The starting design is a helical minibinder of 64 residues, set against a DsbA family protein from Streptomyces.

Target sequence: MSDSSPGPSAPVLDVWCELQCPDCHAALDDVRALRARYGDRLEVRLRHFPLEKHKHAFAAAQAAEEAFAQGRGWPYVEAVLDRVADLDRRGEPLLVEVARELGIDAEEVDTALVDGRHILIVDADQAEGKAIGVTGTPTYVIDGERLDGGRSQEGLRERVEEIADRLSAGQGD

Starting binder: DRERELDRREARDRAAQRFLQREYRALRNSGDTSPATQAALQALLARMEIFRQRFRRYRRLRRQ

Predicted complex (target, then binder):
């Protein structure tokens, strides 16, 4: 008899996203609800996938990494996506301004945007996304299942919840 | 004066670094995996590191 149970760990939801994407902005409600519902029973990670067509997405990914390094990553991502039209118009100055408004070290964000400290993290995320078949944003990956967002968010959150509930029940106390 | 000259130098270097980042990303996304392209990617990273060192210097000078 073979009894192979995976080691216990909180399941991880990877959200392949970029900060100029209107569909990623629309997905914030779902991300927020998932984080609130599961707390530490689900790790929600931002994975960078800056789309070529969005002029400021690569810079925004670098700024978001700096915000995560300073412990305010999700508030920063949400604030930037809430202002996606402003980001499109203003570019890097907006990224620095949002950091300042949130009490993030804005001078460090400004420096990070040009000194390249986060380029390889963003590039590695994008390369991994391409390798697993990500072609657009948002894309959710949980328990090895890729769920593409497309134009509609219908059913994506429900499917993520089904998987998270199954994995949490299997780890139940 | 010194602060205005530092601002102008840094602005020029920021523009140069942004250009290098665009070139790096375009080449990375090209799908070309040839040895010549890999060498060009490494050269771009090396050039960006030179600017990274300059930006650290600008920050030190501004703290004085």
């Amino acid at each position: 008899m073979s009894d192979s149970s995976p080691g216990p760990s909180a399941p991880v939801l990877d959200v392949w996203c970029e900060l100029q994407c209107p569909d990623c902005h629309a997905a914030l409600d779902d991300v927020r609800a998932l984080r609130a519902r599961y707390g530490d029973r689900l790790e929600v990670r931002l994975r960078h996938f800056p789309l070529e067509k969005h002029k400021h997405a690569f810079a925004a990914a670098q700024a978001a990494e700096e915000a995560f390094a300073q412990g305010r990553g999700w508030p920063y991502v949400e604030a930037v996506l809430d202002r996606v039209a402003d980001l499109d118009r203003r570019g890097e100055p907006l990224l620095v301004e949002v950091a300042r408004e949130l009490g993030i070290d804005a001078e460090e964000v400004d420096t990070a945007l040009v000194d390249g400290r986060h380029i390889l993290i963003v590039d590695a995320d994008q390369a991994e996304g391409k390798a697993i078949g990500v072609t657009g944003t948002p894309t959710y990956v949980i328990d090895g299942e890729r769920l593409d967002g497309g134009r509609s968010q219908e059913g994506l959150r429900e499917r993520v919840e089904e998987i998270a509930d199954r994995l949490s029940a299997g780890q139940g106390d | 004066d010194r602060e205005r000259e530092l601002d102008r130098r840094e602005a020029r270097d920021r523009a140069a670094q942004r250009f290098l980042q665009r070139e790096y990303r375009a080449l990375r996304n090209s799908g070309d995996t040839s040895p010549a392209t890999q060498a060009a990617l490494q050269a771009l990273l090396a050039r960006m590191e030179i600017f990274r060192q300059r930006f650290r210097r600008y920050r030190r000078l501004r703290r004085q």

All structures and outcomes here are computed rather than measured, with changes in binding read from how a structure prediction model scores each interface.

The binder's first helix supplies most of the contacts. Its Arg14, Arg18 and Arg28 pair with acidic target residues, while its Gln21 and Tyr24 rest on the target's Ile119. The second helix lies against the target's Val114, Asp115 and their neighbors. This design is the current lead at the outset, and each round starts from the lead.

## Round 1: Arg14 to His, Arg25 to Met

In the first helix, Arg14 forms a salt bridge with target Asp110 and touches Val114, while Arg25 lies against target Pro50 and Phe58 and hydrogen-bonds to the Pro50 backbone. The variant is inferior by the score and is dropped. It has no reliable pose, but losing two charged hydrogen-bond donors is a plausible cost.

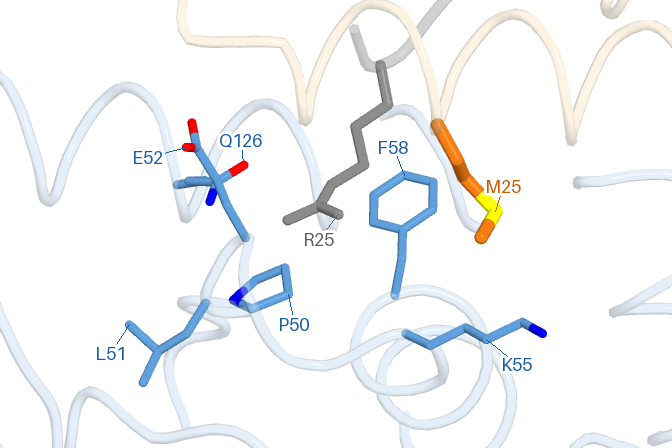
Arg25 to Met near target Pro50, Glu52 and Phe58, with the old side chain gray, the new one orange and target residues blue. Here and below, any dashes link polar atoms that lie close in one sampled model; only those that persist from model to model count as bonds in the text.

## Round 2: Gln17 to Arg, Arg25 to Trp

Gln17, in the first helix, touches target Val114 and hydrogen-bonds to its backbone; Arg25 covers target Pro50 and Phe58. Predicted binding is essentially unchanged, so the lead stays. Arg17 bonds to the backbones of target Val114 and Asp115. Trp25 contacts target Pro50, Phe58 and Gln126 without the old backbone bond, and binder Asn29 loses its bond to target Glu52. Gains and losses may cancel.

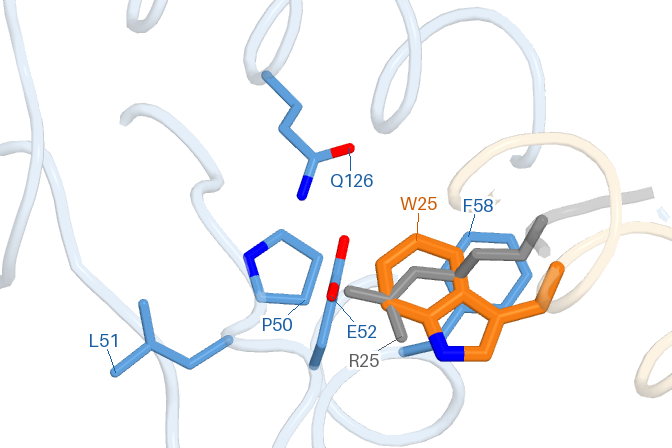
Arg25 to Trp beside target Pro50, Phe58 and Gln126.

## Round 3: Gln17 to Lys, Arg59 to Phe

Gln17 bonds to target Val114. Arg59, in the second helix, pairs with target Glu108 and hydrogen-bonds to Thr111 and the Glu107 backbone. The substitutions are computed to be unfavorable and are not kept. The new contacts are uncertain, though phenylalanine can reproduce none of those polar bonds.

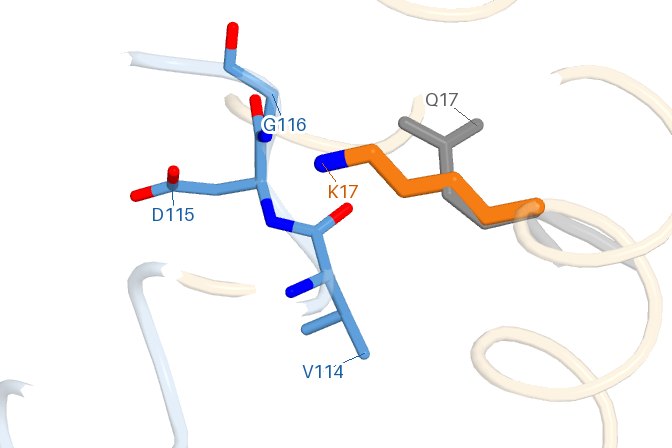
Gln17 to Lys, overlaid on the earlier pose, near target Val114 and Asp115.

## Round 4: Gln21 to Lys, Tyr24 to Gln

Both old residues touch target Ile119. Gln21 also hydrogen-bonds to target Gln62 and the Leu113 backbone, and Tyr24 to target Asp123. The variant is predicted to bind far more weakly and is discarded. No dependable placement emerges; one possible cause is forcing lysine's charge against a partly nonpolar surface.

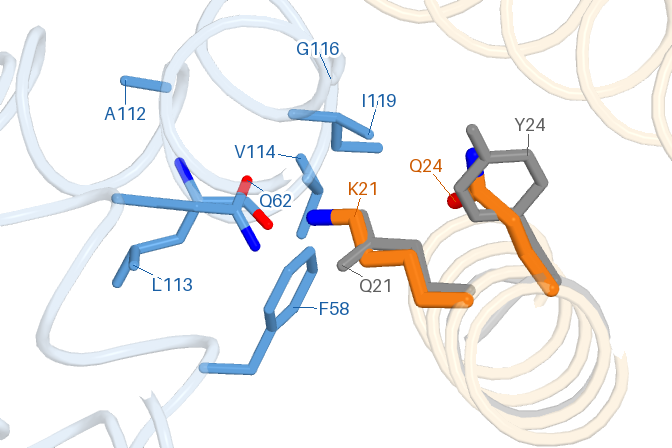
Gln21 to Lys and Tyr24 to Gln, overlaid on the earlier pose, near target Phe58, Gln62 and Ile119.

## Round 5: Arg18 to Trp, Arg52 to Asn

Arg18 forms a salt bridge with target Glu92, and Arg52, in the second helix, leans on target Asp115. By the score, this pair is inferior to the current lead. Its geometry is unresolved, but removing two positive charges probably lessens attraction to this acidic surface.

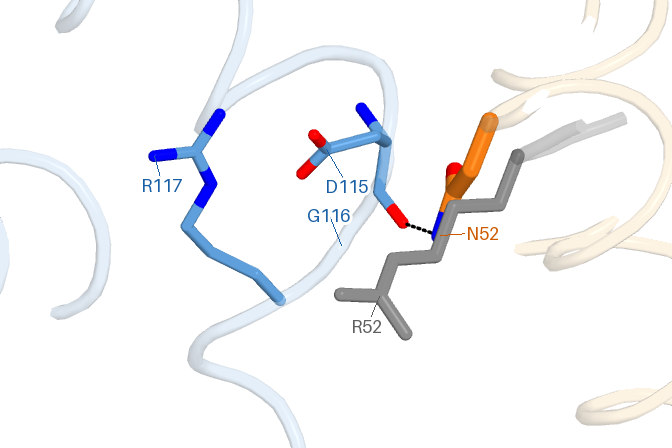
Arg52 to Asn beside target Asp115, Gly116 and Arg117.

## Round 6: Arg14 to Val, Arg18 to Ile

These arginines, one helical turn apart, pair with target Asp110 and Glu92, respectively. Replacing them is computed to be unfavorable, and the lead stands. The model cannot place the variant with confidence. Short nonpolar side chains cannot form either salt bridge, which may explain the loss.

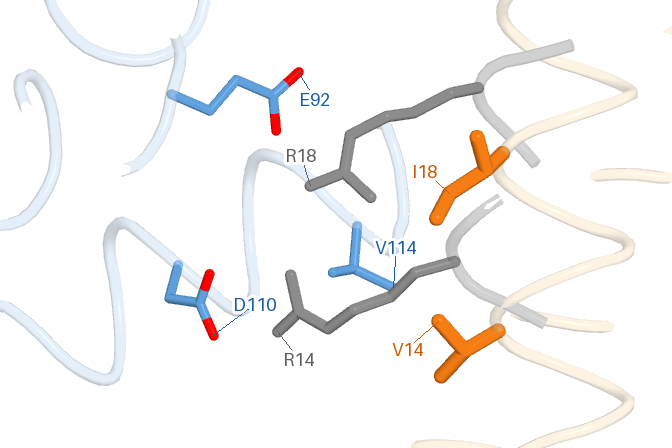
Arg14 to Val and Arg18 to Ile near target Glu92, Asp110 and Val114.

## Round 7: Arg18 to Glu, Arg25 to Asp

Arg18 pairs with target Glu92, and Arg25 meets target Pro50 and Phe58. Reversing both charges is far inferior by the score and is not carried forward. There is no trustworthy pose, but repulsion from the target's nearby carboxylates is a likely cause.

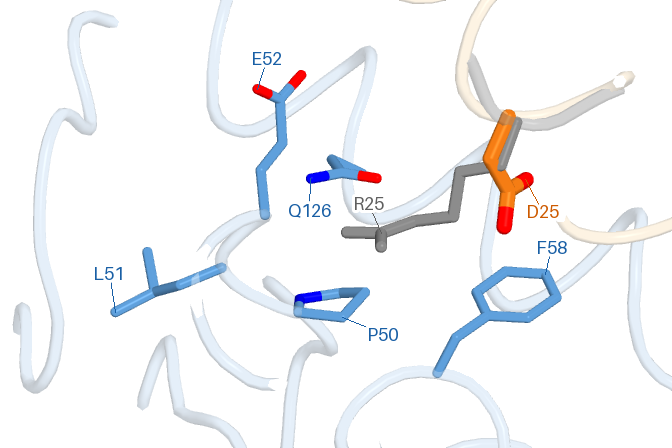
Arg25 to Asp, overlaid on the earlier pose, near target Pro50, Glu52 and Phe58.

## Round 8: Met48 to Ile

Met48, in the second helix, rests on target Ile119. The variant is predicted to bind more tightly and becomes the current lead. Ile48 keeps that contact, while binder Arg25 gains a hydrogen bond to target Gln126 and binder Asn29 loses one to target Glu52. The stiffer, branched side chain may seat the helices a little differently, although the contacts offer no clear explanation.

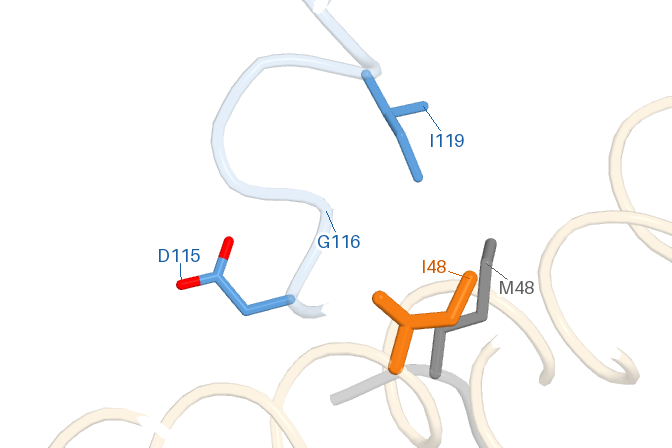
Met48 to Ile beside target Gly116 and Ile119.

## Round 9: Tyr24 to Arg, Arg25 to Lys

In the current lead, Tyr24 touches target Ile119 and hydrogen-bonds to Asp123. Arg25 now contacts target Phe58, Asp123 and Gln126. The pair is computed to be strongly unfavorable, so the Ile48 design remains the lead. The pose is uncertain. Lysine keeps the charge but lacks arginine's flat, multiply bonding end group, which may matter here, though neither substitution is isolated.

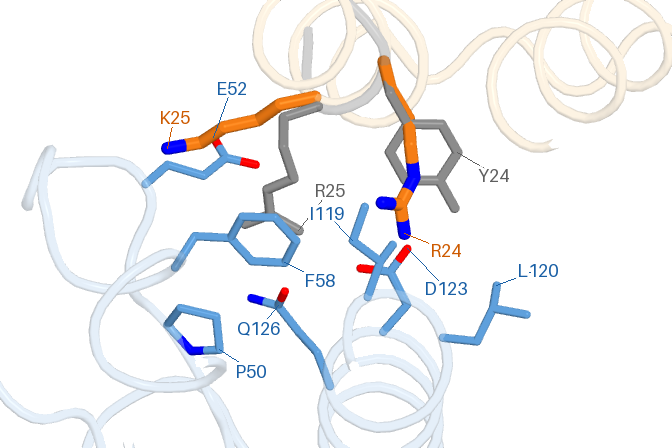
Tyr24 to Arg and Arg25 to Lys, overlaid on the earlier pose, near target Phe58, Ile119 and Asp123.

## Round 10: Gln17 to Asp, Tyr24 to Ala

Gln17 now bonds to the backbones of target Val114 and Asp115, while Tyr24 spans target Ile119 and Asp123. Much weaker binding is predicted, and the variant is set aside. Its contacts cannot be read reliably, but aspartate may be repelled by target Asp115, and alanine offers target Asp123 no partner.

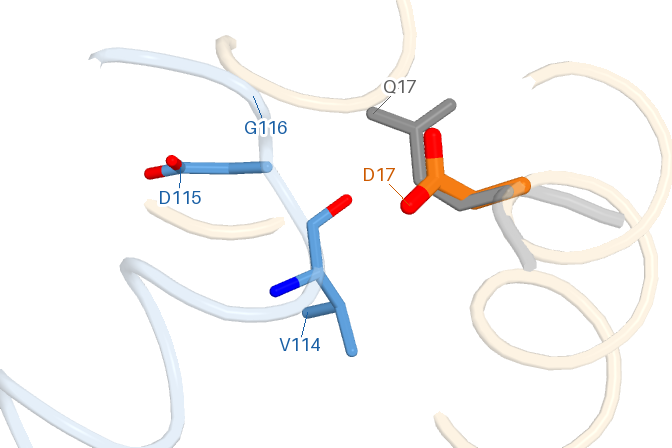
Gln17 to Asp, overlaid on the earlier pose, near target Val114 and Asp115.

## Round 11: Tyr24 to His, Arg28 to Tyr

Both first-helix residues engage target Asp123, Tyr24 by a hydrogen bond and Arg28 by a salt bridge. The score rates the variant far inferior, leaving the lead in place. The model settles on no firm arrangement; disturbing two partners of one carboxylate together could be the cause.

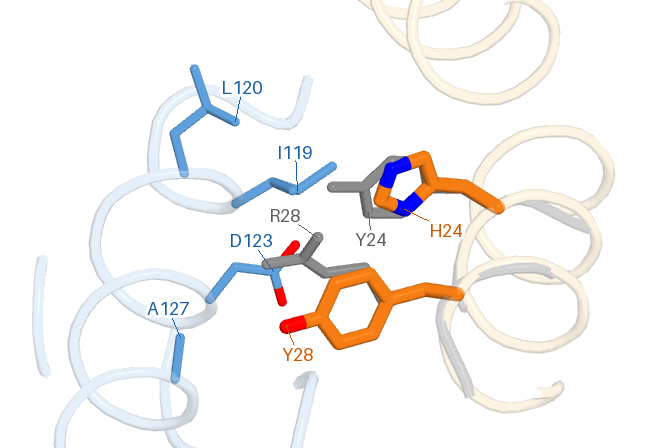
Tyr24 to His and Arg28 to Tyr, overlaid on the earlier pose, near target Ile119 and Asp123.

## Round 12: Asn29 to Lys, Phe55 to Leu

Asn29, at the end of the first helix, touches target Glu52. Phe55, in the second, covers target Val114 and Asp115. This combination is computed to be highly unfavorable and is dropped. Lysine near a glutamate and leucine near a valine both seem reasonable, and without a reliable pose the loss goes unexplained.

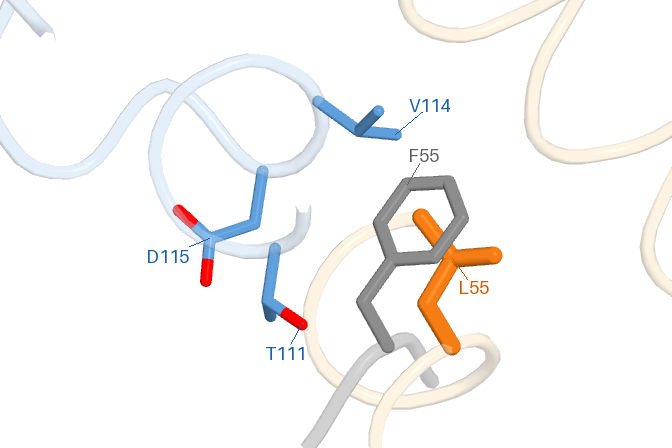
Phe55 to Leu beside target Thr111, Val114 and Asp115.

## Round 13: Tyr24 to Val, Arg59 to His

Tyr24 bonds to target Asp123, and Arg59 now forms salt bridges with target Asp105 and Glu108. The variant is predicted to bind much more weakly than the current lead. Its placement is doubtful, but valine and a mostly neutral histidine are probably poorer partners for these acids.

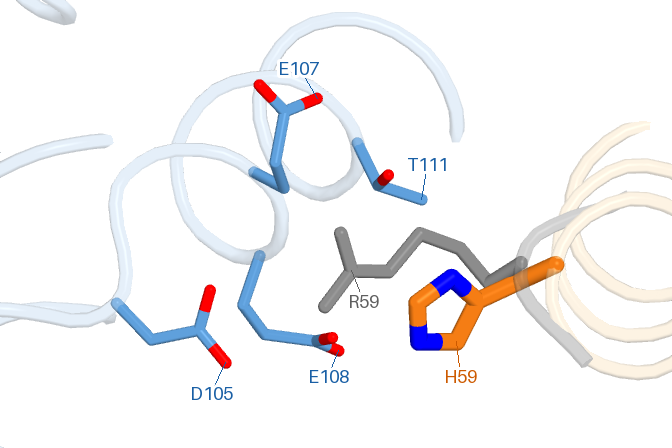
Arg59 to His, overlaid on the earlier pose, near target Asp105, Glu107 and Glu108.

## Round 14: Phe55 to Ile

The Phe55 ring lies over target Val114 and Asp115. Isoleucine is inferior by the score, and the lead is unchanged. No secure pose shows why, but in this lead the smaller side chain may cover the patch less well.

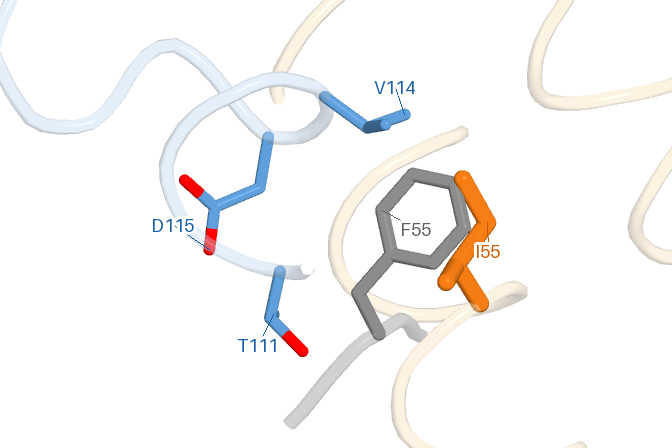
Phe55 to Ile beside target Thr111, Val114 and Asp115.

## Round 15: Gln21 to Ile, Arg52 to Ala

Gln21 touches target Ile119 and hydrogen-bonds to target Gln62 and the Leu113 and Val114 backbones. Arg52 rests on target Asp115 and Arg117. The pair is computed to be favorable and joins Ile48 in the current lead.

Ile21 sits against target Phe58 and Ile119, and Ala52 touches target Asp115. Binder Arg56 gains a salt bridge to that aspartate, and binder Asn29 regains its bond to target Glu52. Nonpolar packing may outweigh glutamine's lost hydrogen bonds, and alanine may relieve repulsion from target Arg117, but the two effects cannot be separated.

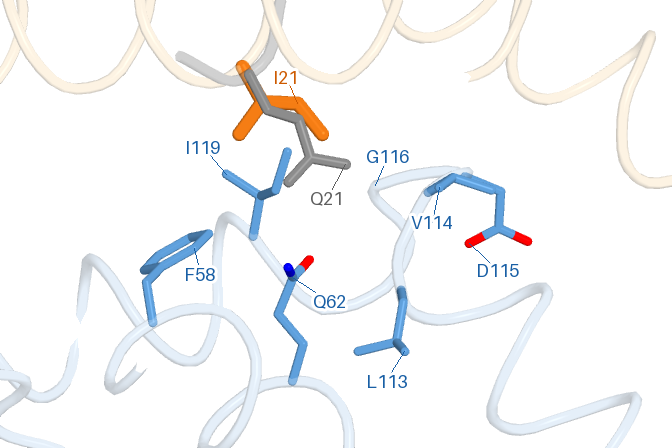
Gln21 to Ile among target Phe58, Gln62 and Ile119.

## Round 16: Tyr24 to Arg, Phe55 to Ile

Tyr24 touches target Ile119 and bonds to Asp123, while Phe55 covers target Val114 and Asp115. The variant is far superior by the score and becomes the current lead.

Arg24 forms a salt bridge with target Asp123, and Ile55 contacts target Val114. Binder Arg25 and Arg28 gain bonds to the backbones of target Pro50 and Asp123, respectively. Binder Arg14 switches from target Asp110 to Glu92, and binder Ile48 leaves target Ile119. The added charge pairing may favor this adjusted fit. Both substitutions appear in unfavorable variants in rounds 9 and 14, so their value probably depends on context: each other, the retained Arg25, or Ile21 and Ala52.

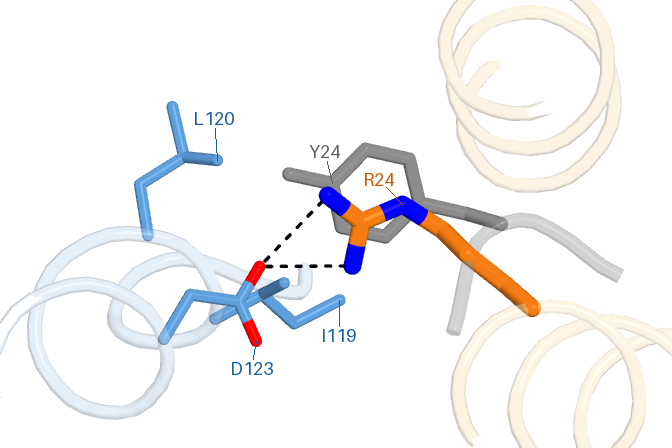
Tyr24 to Arg beside target Ile119, Leu120 and Asp123.

## The resulting design

The best design overall comes from round 16 and carries Gln21 to Ile, Tyr24 to Arg, Met48 to Ile, Arg52 to Ala and Phe55 to Ile. It is predicted to bind far more tightly than the starting design, with a confidently modelled interface.

Final binder: DRERELDRREARDRAAQRFLIRERRALRNSGDTSPATQAALQALLARIEIFAQRIRRYRRLRRQ

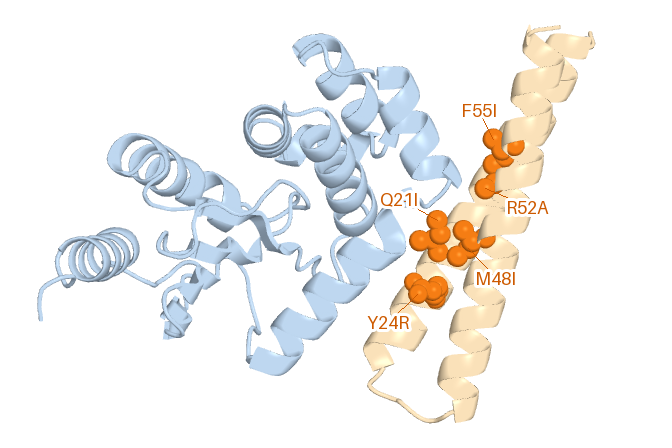
The whole final complex, with the target pale blue, the binder pale orange and side chains that differ from the start as orange spheres.

## What this target wants

The predictions favor a compact nonpolar center surrounded by positive charge. At the center, binder Ile21 meets target Phe58 and Ile119, while binder Ala52 and Ile55 meet target Val114. Around it, binder arginines pair with the target's acids: Arg14 and Arg18 with Glu92, Arg24 and Arg28 with Asp123, Arg56 with Asp115, and Arg59 with Asp110.

Binder position 25 appears to suit a broad, flat group against target Phe58, with arginine retained and tryptophan tolerated in one pairing. Position 17 suits a hydrogen-bond donor to the target's Val114 backbone, and binder Asn29 adds a polar link to target Lys130.

The predictions disfavor acidic residues on the binding face and variants that trade salt-bridging arginines for neutral side chains, although this evidence comes from paired substitutions. Preferences at binder positions 24 and 55 appear to depend on the surrounding sequence, so a substitution computed to be unfavorable in one lead can be worth testing again in another.